Side-chain swaps in a minibinder against an archaeal Roadblock/LAMTOR2 domain

An exposed strand edge beside a helix poses a mixed chemical problem. A binder has to satisfy backbone hydrogen bonds, cover nonpolar side chains and accommodate nearby charges of both signs, all with one surface. Here the site belonged to a Roadblock/LAMTOR2 domain-containing protein from unclassified Euryarchaeota, and its partner was a 94-residue minibinder. All structures and outcomes below were computed, and none was tested by experiment.

Target sequence: MGRESSDALEQAALSFLSGIDPDLGLDAALFVRRTGLVVASWMREGIRLDVVSVMAATMLASVDTIIESVGGPTPDVISVDTDAHQILATKVNSRAFLVVIAPKKVSRTVVRKTMRGLNARLAAAASKSTHLHVEETEKQRVNVRPPR

Starting binder sequence: SREFRITGFVAYLGYHFLLIDGKLFALSPDGEVYQIDVNGIKEMQEAMEKFPLDLKKNLSEEEKKKKLAEFLRPNVKNLEALPEEVRELVEEYS

Computed backbone of the complex, before any changes:
Amino acid sequence: MGRESSDALEQAALSFLSGIDPDLGLDAALFVRRTGLVVASWMREGIRLDVVSVMAATMLASVDTIIESVGGPTPDVISVDTDAHQILATKVNSRAFLVVIAPKKVSRTVVRKTMRGLNARLAAAASKSTHLHVEETEKQRVNVRPPR
Amino acid sequence: SREFRITGFVAYLGYHFLLIDGKLFALSPDGEVYQIDVNGIKEMQEAMEKFPLDLKKNLSEEEKKKKLAEFLRPNVKNLEALPEEVRELVEEYS
Repeated sequence: MGRESSDALEQAALSFLSGIDPDLGLDAALFVRRTGLVVASWMREGIRLDVVSVMAATMLASVDTIIESVGGPTPDVISVDTDAHQILATKVNSRAFLVVIAPKKVSRTVVRKTMRGLNARLAAAASKSTHLHVEETEKQRVNVRPPR
Repeated sequence: SREFRITGFVAYLGYHFLLIDGKLFALSPDGEVYQIDVNGIKEMQEAMEKFPLDLKKNLSEEEKKKKLAEFLRPNVKNLEALPEEVRELVEEYS
């Protein structure tokens, strides 16, 4: 089987999200491109995927633009709190985010731990693909080191 | 750890409005960022929570413009901070 970085990352995301413990009380977890494309998802009943994915992508793009305008550092976590829900997002890489949605009553510590665990696994999977890509991009690199 | 906490978010008529630390940011369709002072932070947050993104409604362009003006007029401190076309809408619709 040939190695394709986006397909491999998508399969990893599908696998990791499918393993979410339904008893944690989360509503959804999404692996989303900045364009709004949902690469992988896990959802409980009642969540509309098309609405959530558009909202998440729009919100994250807007945050990136605002931070760029004001010159601030990229945050580790972006959060939205409503009366009934919390939505947390974090970057997996330059093109994709992990979004977790939960009722307000679910411990924020539980939500953050779940998000952090998934993000670490996804970032590791993405790094293997990026390593191969970086090597091809550095064709002009002058490396005169002897092999041994 | 750095957390960027958004307490209000509205996407309407090509503009994105975000309430962050008592400041309203408007992002235009062209990607221009406007920072807008609000009259009351809690009142603005409540207005944004009540202003749902409803993609199923078939509102005329006139109705959409009026809703945006009604959303902004009571909450924005200085109309001069708004994008020109948005300011004109707020001034036109009472």

In the starting model, the binder's first strand paired with the target's edge from D76 to S79, while its sheet lay across the target helix bearing S62 and I66. Each design was made from the best one so far, called the template, and compared with it.

1. In simulations of the complex, the F9A design was predicted to bind less favorably than the template. F9, on the binder's first strand, had rested against T58 and M59 of the target helix. With alanine there, the binder could not be placed reliably, so its new contacts were unknown. A methyl group was probably too small to cover the surface that the ring had occupied. F9 was retained.

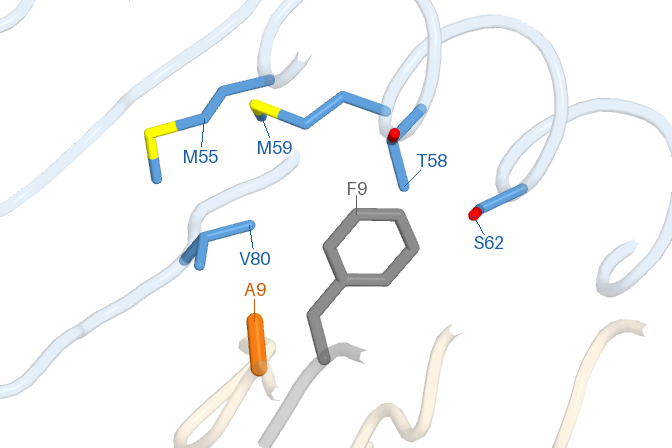
The F9A swap near target M55, T58, M59, S62 and V80, with the old side chain gray, the new one orange and target residues blue. The close-ups each come from a single predicted structure, whose polar contacts are dashed; some don't hold up in repeat predictions, and the text doesn't count them.

2. The prediction for E49F with L53R placed the design far above the template. Both positions lay on the binder's first helix. E49 had held a negative charge near target D83, whereas F49 lay against target D81, T82 and D83. L53 had made no consistent contact, whereas R53 reached D83 and formed a salt bridge. Relief of repulsion, added packing and the new charge pair could all have helped, and this comparison did not separate them. The design became the template.

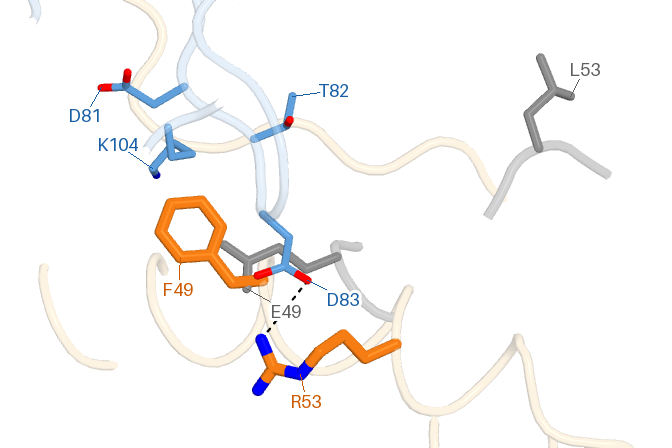
The E49F and L53R swaps, with target D81, T82, D83 and K104.

3. The T7N design had a predicted affinity similar to the template's. Threonine at this position on the binder's first strand only grazed target D81, and asparagine did the same. Exchanging small polar side chains at the margin of the interface apparently mattered little, and the template kept T7.

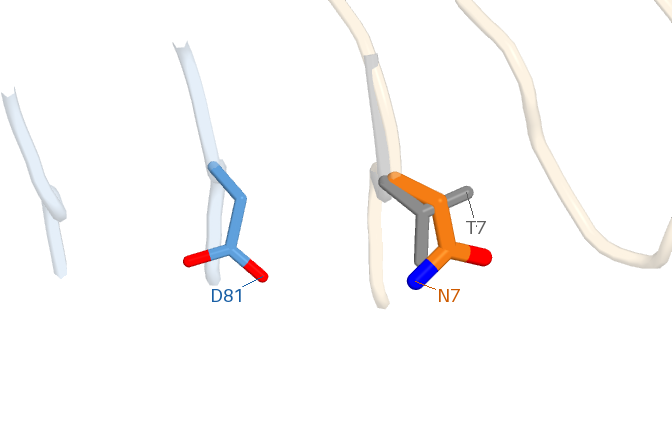
The T7N swap beside target D81.

4. E3M appeared highly detrimental to predicted binding. In the template, E3 on the binder's first strand touched target V77, hydrogen-bonded to target S79 and formed a salt bridge with target R112. Methionine offered a chain of similar reach without the carboxylate. Lost polar contacts or an upset balance of charge might have been responsible, but the model gave no trustworthy arrangement of the complex to inspect. The swap was dropped.

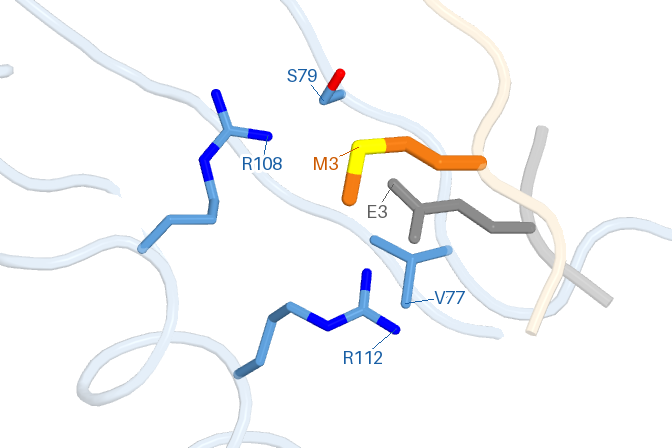
The E3M swap, with target V77, S79, R108 and R112.

5. Consider F49N together with R53K: relative to the template, the computed affinity was greatly lowered. On the binder's helix, N49 still touched target D83 but no longer covered target D81 and T82. K53 preserved the salt bridge to D83 without the packing that arginine had supplied. A charge pair therefore seemed insufficient to replace the lost surface contact, although neither swap could be blamed alone. Both were discarded.

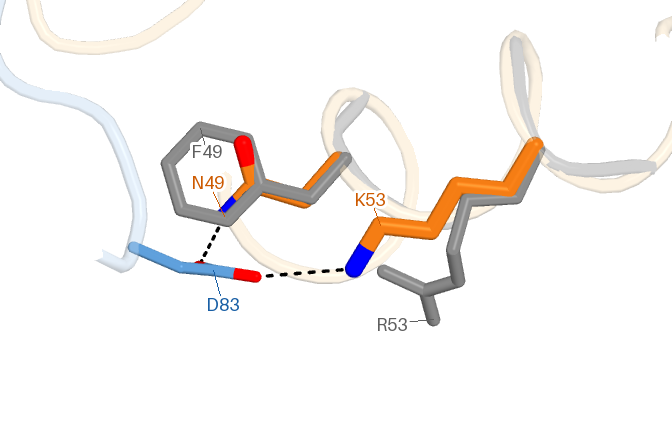
The F49N and R53K swaps near target D83, with the old binder laid onto the new pose.

6. As predicted by the model, E3M with R5M would leave binding about the same. On the binder's first strand, M3 kept only the contact with target V77. R5 had formed a salt bridge with target D81 while sitting near the positive target R108; M5 did neither and leaned on target S79. The contrast with design 4 suggested that E3 mattered chiefly when R5 was present, perhaps because it offset that arginine's charge beside a basic part of the target. The template kept E3 and R5.

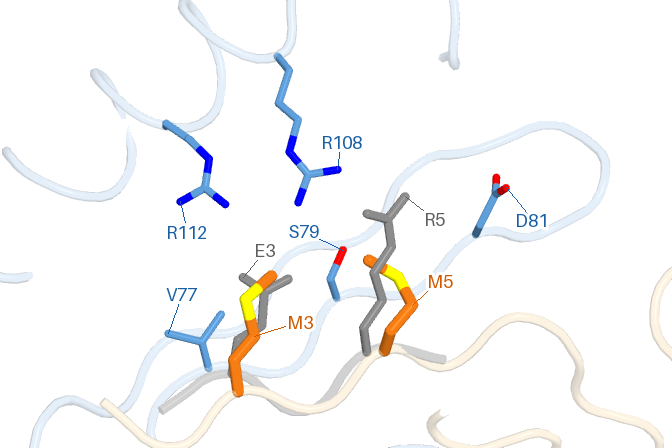
The E3M and R5M swaps, with target V77, S79, D81, R108 and R112.

7. In the simulated complex, the R2Y design was predicted to bind more favorably than the template. R2, at the start of the binder's first strand, had touched target P73 and hydrogen-bonded to its backbone. Y2 gave up that bond but spread along target P73, T74 and P75, and the backbone pairing with target D76 and V77 persisted. Aromatic rings stack well against proline, which plausibly made tyrosine the better match for this loop. Y2 was carried forward in the new template.

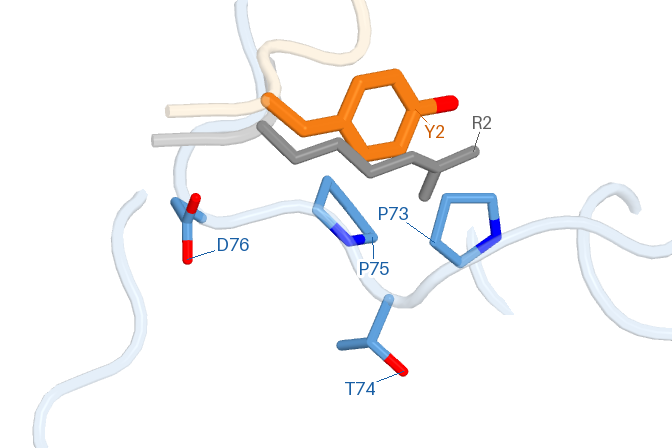
The R2Y swap beside target P73, T74, P75 and D76.

8. The calculation placed R53D below the template. R53 on the binder's helix had both lain against target D83 and paired with its charge. The shorter aspartate lost these interactions and put one carboxylate near another. Repulsion probably added to the cost, and a new salt bridge between binder E3 and target R108 did not make up for it. R53 stayed.

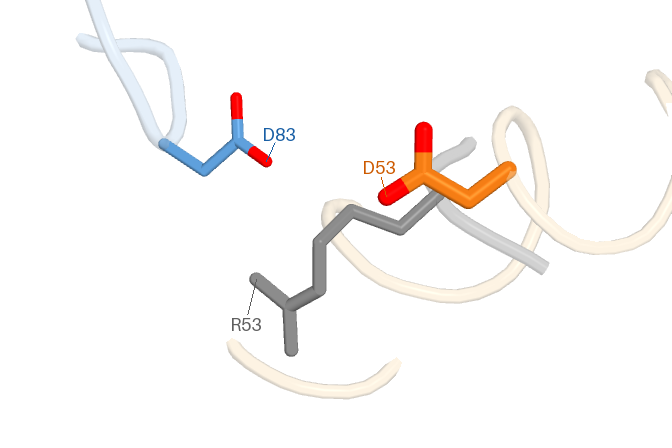
The R53D swap beside target D83.

9. The F25L design had a lower predicted affinity than the template. F25, on the binder's third strand, lay against I66 of the target helix, and leucine still reached that residue. Elsewhere, binder L27 lost contact with I66, and binder R53 lost its packing against target D83. The smaller side chain may have filled the space between sheet and helix less completely, even though its partner was unchanged. The template kept F25.

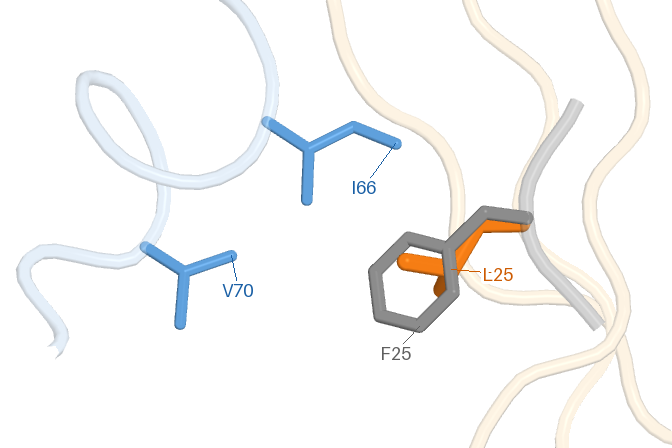
The F25L swap, with target I66 and V70.

10. L18P appeared severely detrimental to modelled binding. L18 had projected from the binder's second strand onto target S62 and I66, and the proline design yielded no dependable binding geometry. Proline lacks an amide hydrogen and restricts the backbone, so it probably disturbed the sheet as well as removing the leucine's contacts. The swap was not kept.

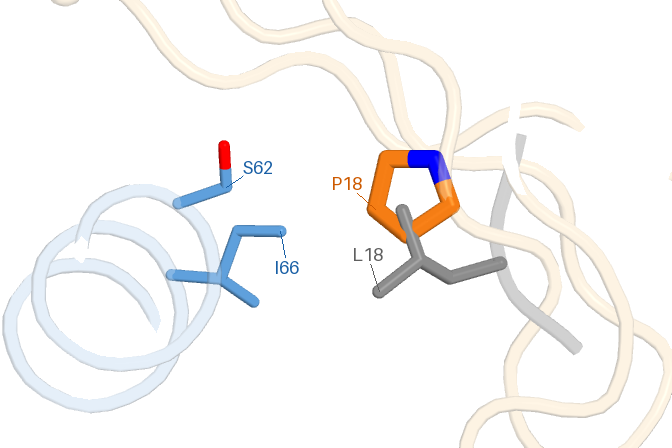
The L18P swap, with target S62 and I66.

11. Consider F49L, for which the expected affinity fell far below the template's. Leucine on the binder's helix still met target T82 and D83 but lost the phenylalanine's contact with target D81. This single swap isolated position 49, as designs 2 and 5 had not. Nonpolar character alone seemed inadequate there, and the breadth of a flat ring was probably what suited this stretch of the target. F49 was retained.

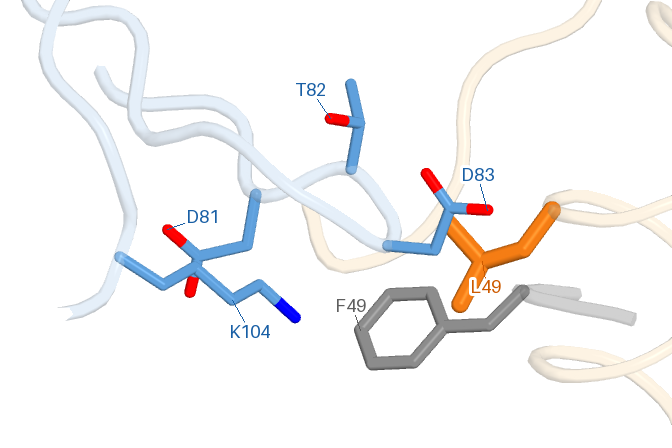
The F49L swap, with target D81, T82, D83 and K104.

12. Y2R combined with F49K would, on this prediction, make binding much weaker. Binder R2 kept the backbone pairing and touched target P73, but left target T74 and P75 uncovered. Binder K49 exchanged the ring's packing for a salt bridge with target D83. Reversing design 7 was expected to cost something, and the larger loss here suggested that lysine was also a poor substitute at position 49, despite its complementary charge. Neither swap was adopted.

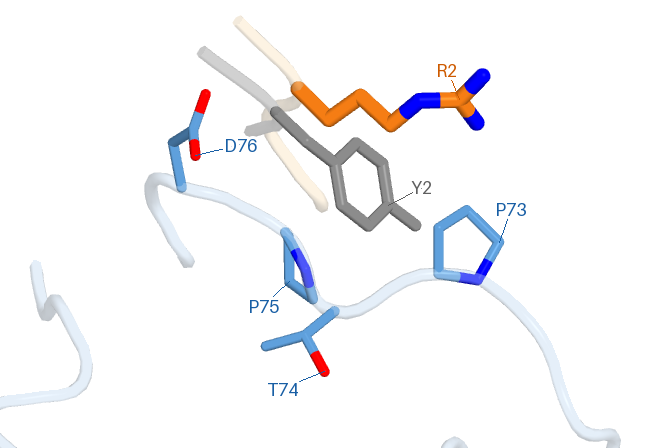
The Y2R swap of design 12, with target P73, T74, P75 and D76.

13. In simulations, the design carrying Y2R and F25Y was expected to bind less favorably than the template. Binder R2 again lacked the contacts with target T74 and P75, while Y25 on the third strand met target I66 as phenylalanine had. Losing Y2 could have accounted for the decline by itself, so the result gave no clear verdict on the added hydroxyl at position 25. The template was unchanged.

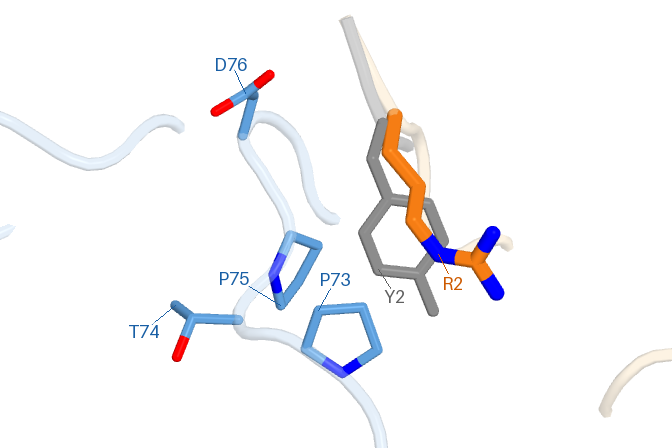
The Y2R swap of design 13, with target P73, T74, P75 and D76.

14. The prediction ranked I6V above the template. Valine, on the binder's first strand, kept the isoleucine's backbone hydrogen bonds to target S79 and D81 and its contact with target V80. Elsewhere, binder P52 came against target D83, binder R53 lost both its packing and its salt bridge there, and binder F4 lost contact with target I78. These changes did not readily explain the gain, though a smaller beta-branched residue may have let the strands settle together more easily. The design became the template.

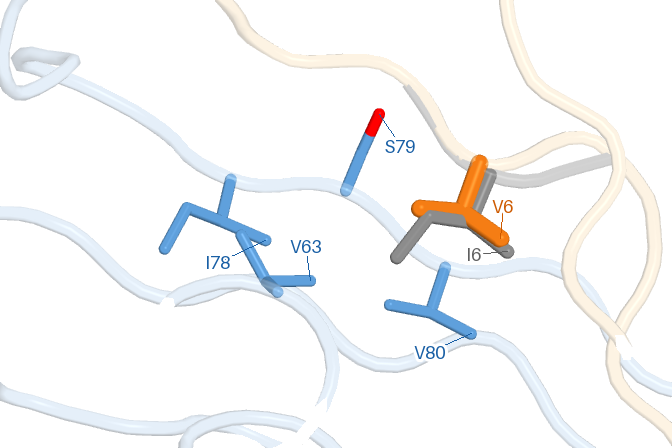
The I6V swap, with target V63, I78, S79 and V80.

15. For the F49Y design, computed affinity was similar to the template's. Tyrosine on the binder's helix stayed against target T82 and D83, lost target D81, and gained packing and a hydrogen bond with target K104. Binder F9 and L27 lost contact with target V80 and I66, respectively. Leucine had also lost D81 and fared far worse, so the aromatic ring, perhaps aided by the new bond, seemed more important than that particular contact. F49 remained in the template.

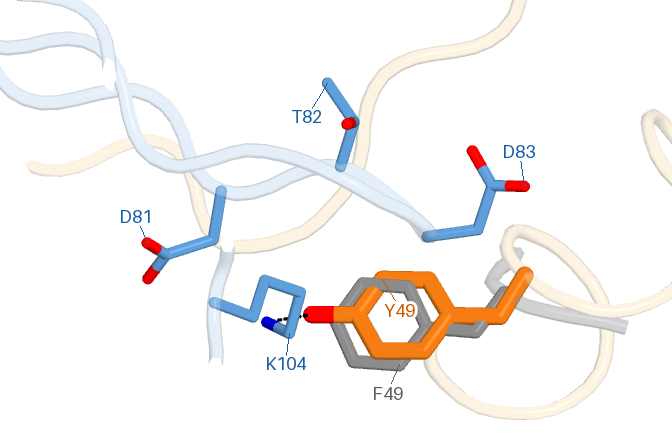
The F49Y swap, with target D81, T82, D83 and K104.

16. T7I with H16E appeared inconsequential for predicted binding. Binder I7 only brushed target D81, as threonine and asparagine had. On the binder's second strand, E16 lost the histidine's contact with target T58 but maintained a hydrogen bond to target S62. Both positions seemed tolerant, although opposing effects could have cancelled. Neither swap was carried forward.

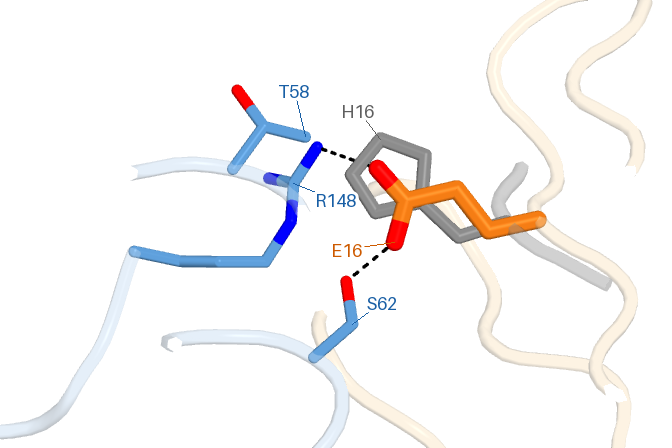
The H16E swap, with target T58, S62 and R148.

17. Consider F4A, which lowered the modelled affinity relative to the template. F4 had reached from the binder's first strand into a nonpolar patch formed by target V63, I67 and P75. Alanine kept the backbone bonds to target V77 and S79, but of that patch it touched only P75. Binder I20 and V33 gained contacts on the target helix, while binder F9, F49 and P52 each lost some packing. Strand pairing apparently could not compensate for an underfilled patch, and F4 stayed.

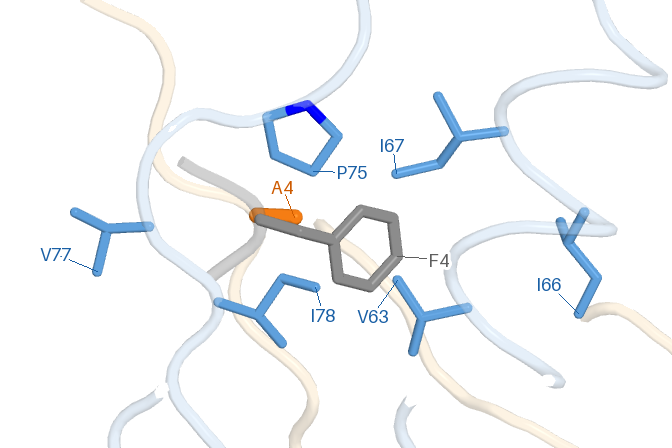
The F4A swap, with target V63, I66, I67, P75, V77 and I78.

18. On this prediction, F4H would make binding far weaker. Binder H4 preserved the strand pairing and the contacts with target I67 and P75, but left target V63 and instead touched target P73, hydrogen-bonding to its backbone. The binder shifted as a whole, and its F9 and L27 lost contact with target V80 and I66, respectively. Since histidine fared worse than alanine, lost volume could not be the entire explanation. A polar ring in nonpolar surroundings probably carried a further cost, and the swap was rejected.

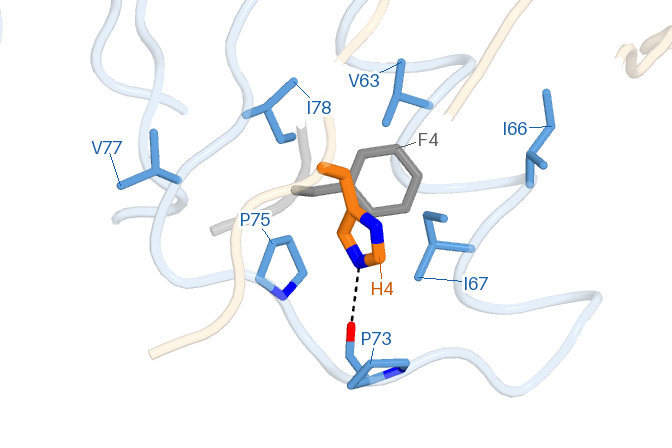
The F4H swap, with target V63, I66, I67, P73, P75, V77 and I78.

The best design overall was design 14, which carried R2Y, I6V, E49F and L53R. It ranked far above the starting binder in predicted binding, and its interface was modelled with confidence.

Final binder sequence: SYEFRVTGFVAYLGYHFLLIDGKLFALSPDGEVYQIDVNGIKEMQEAMFKFPRDLKKNLSEEEKKKKLAEFLRPNVKNLEALPEEVRELVEEYS

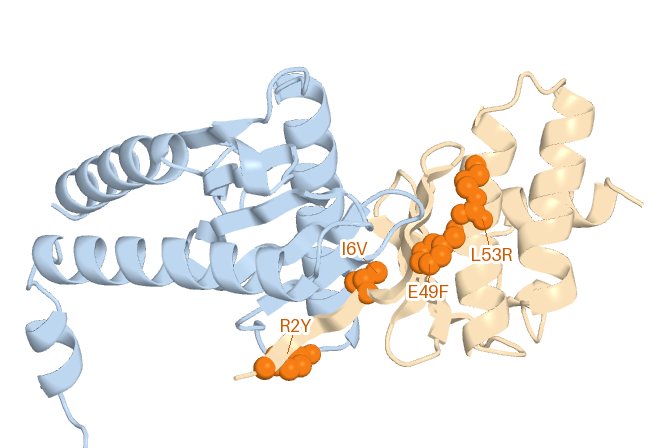
The whole final complex, with the target pale blue, the binder pale orange and the side chains that differ from the start as orange spheres.

Taken together, the predictions favored a binder whose first strand paired with the target from D76 to D81 and carried side chains fitted to the surfaces alongside. These were tyrosine at position 2 against the target's proline-containing loop, phenylalanine at 4 in the nonpolar patch, valine at 6 against target V80, and phenylalanine at 9 over target T58 and M59. Across the binder's sheet, they favored L18 and F25 against target I66. On the binder's helix they called for an aromatic ring at 49, either phenylalanine or tyrosine, beside target T82 and D83. Arginine was preferred to aspartate at binder position 53, although in the final model the salt bridge to target D83 came from binder K56.

Binder positions 7 and 16 appeared to allow some latitude. The changes to avoid, on these predictions, were smaller side chains at 4, 9 and 25, histidine at 4, a nonaromatic residue at 49, an acid facing target D83, proline at 18, and removal of the E3 carboxylate while binder R5 remained.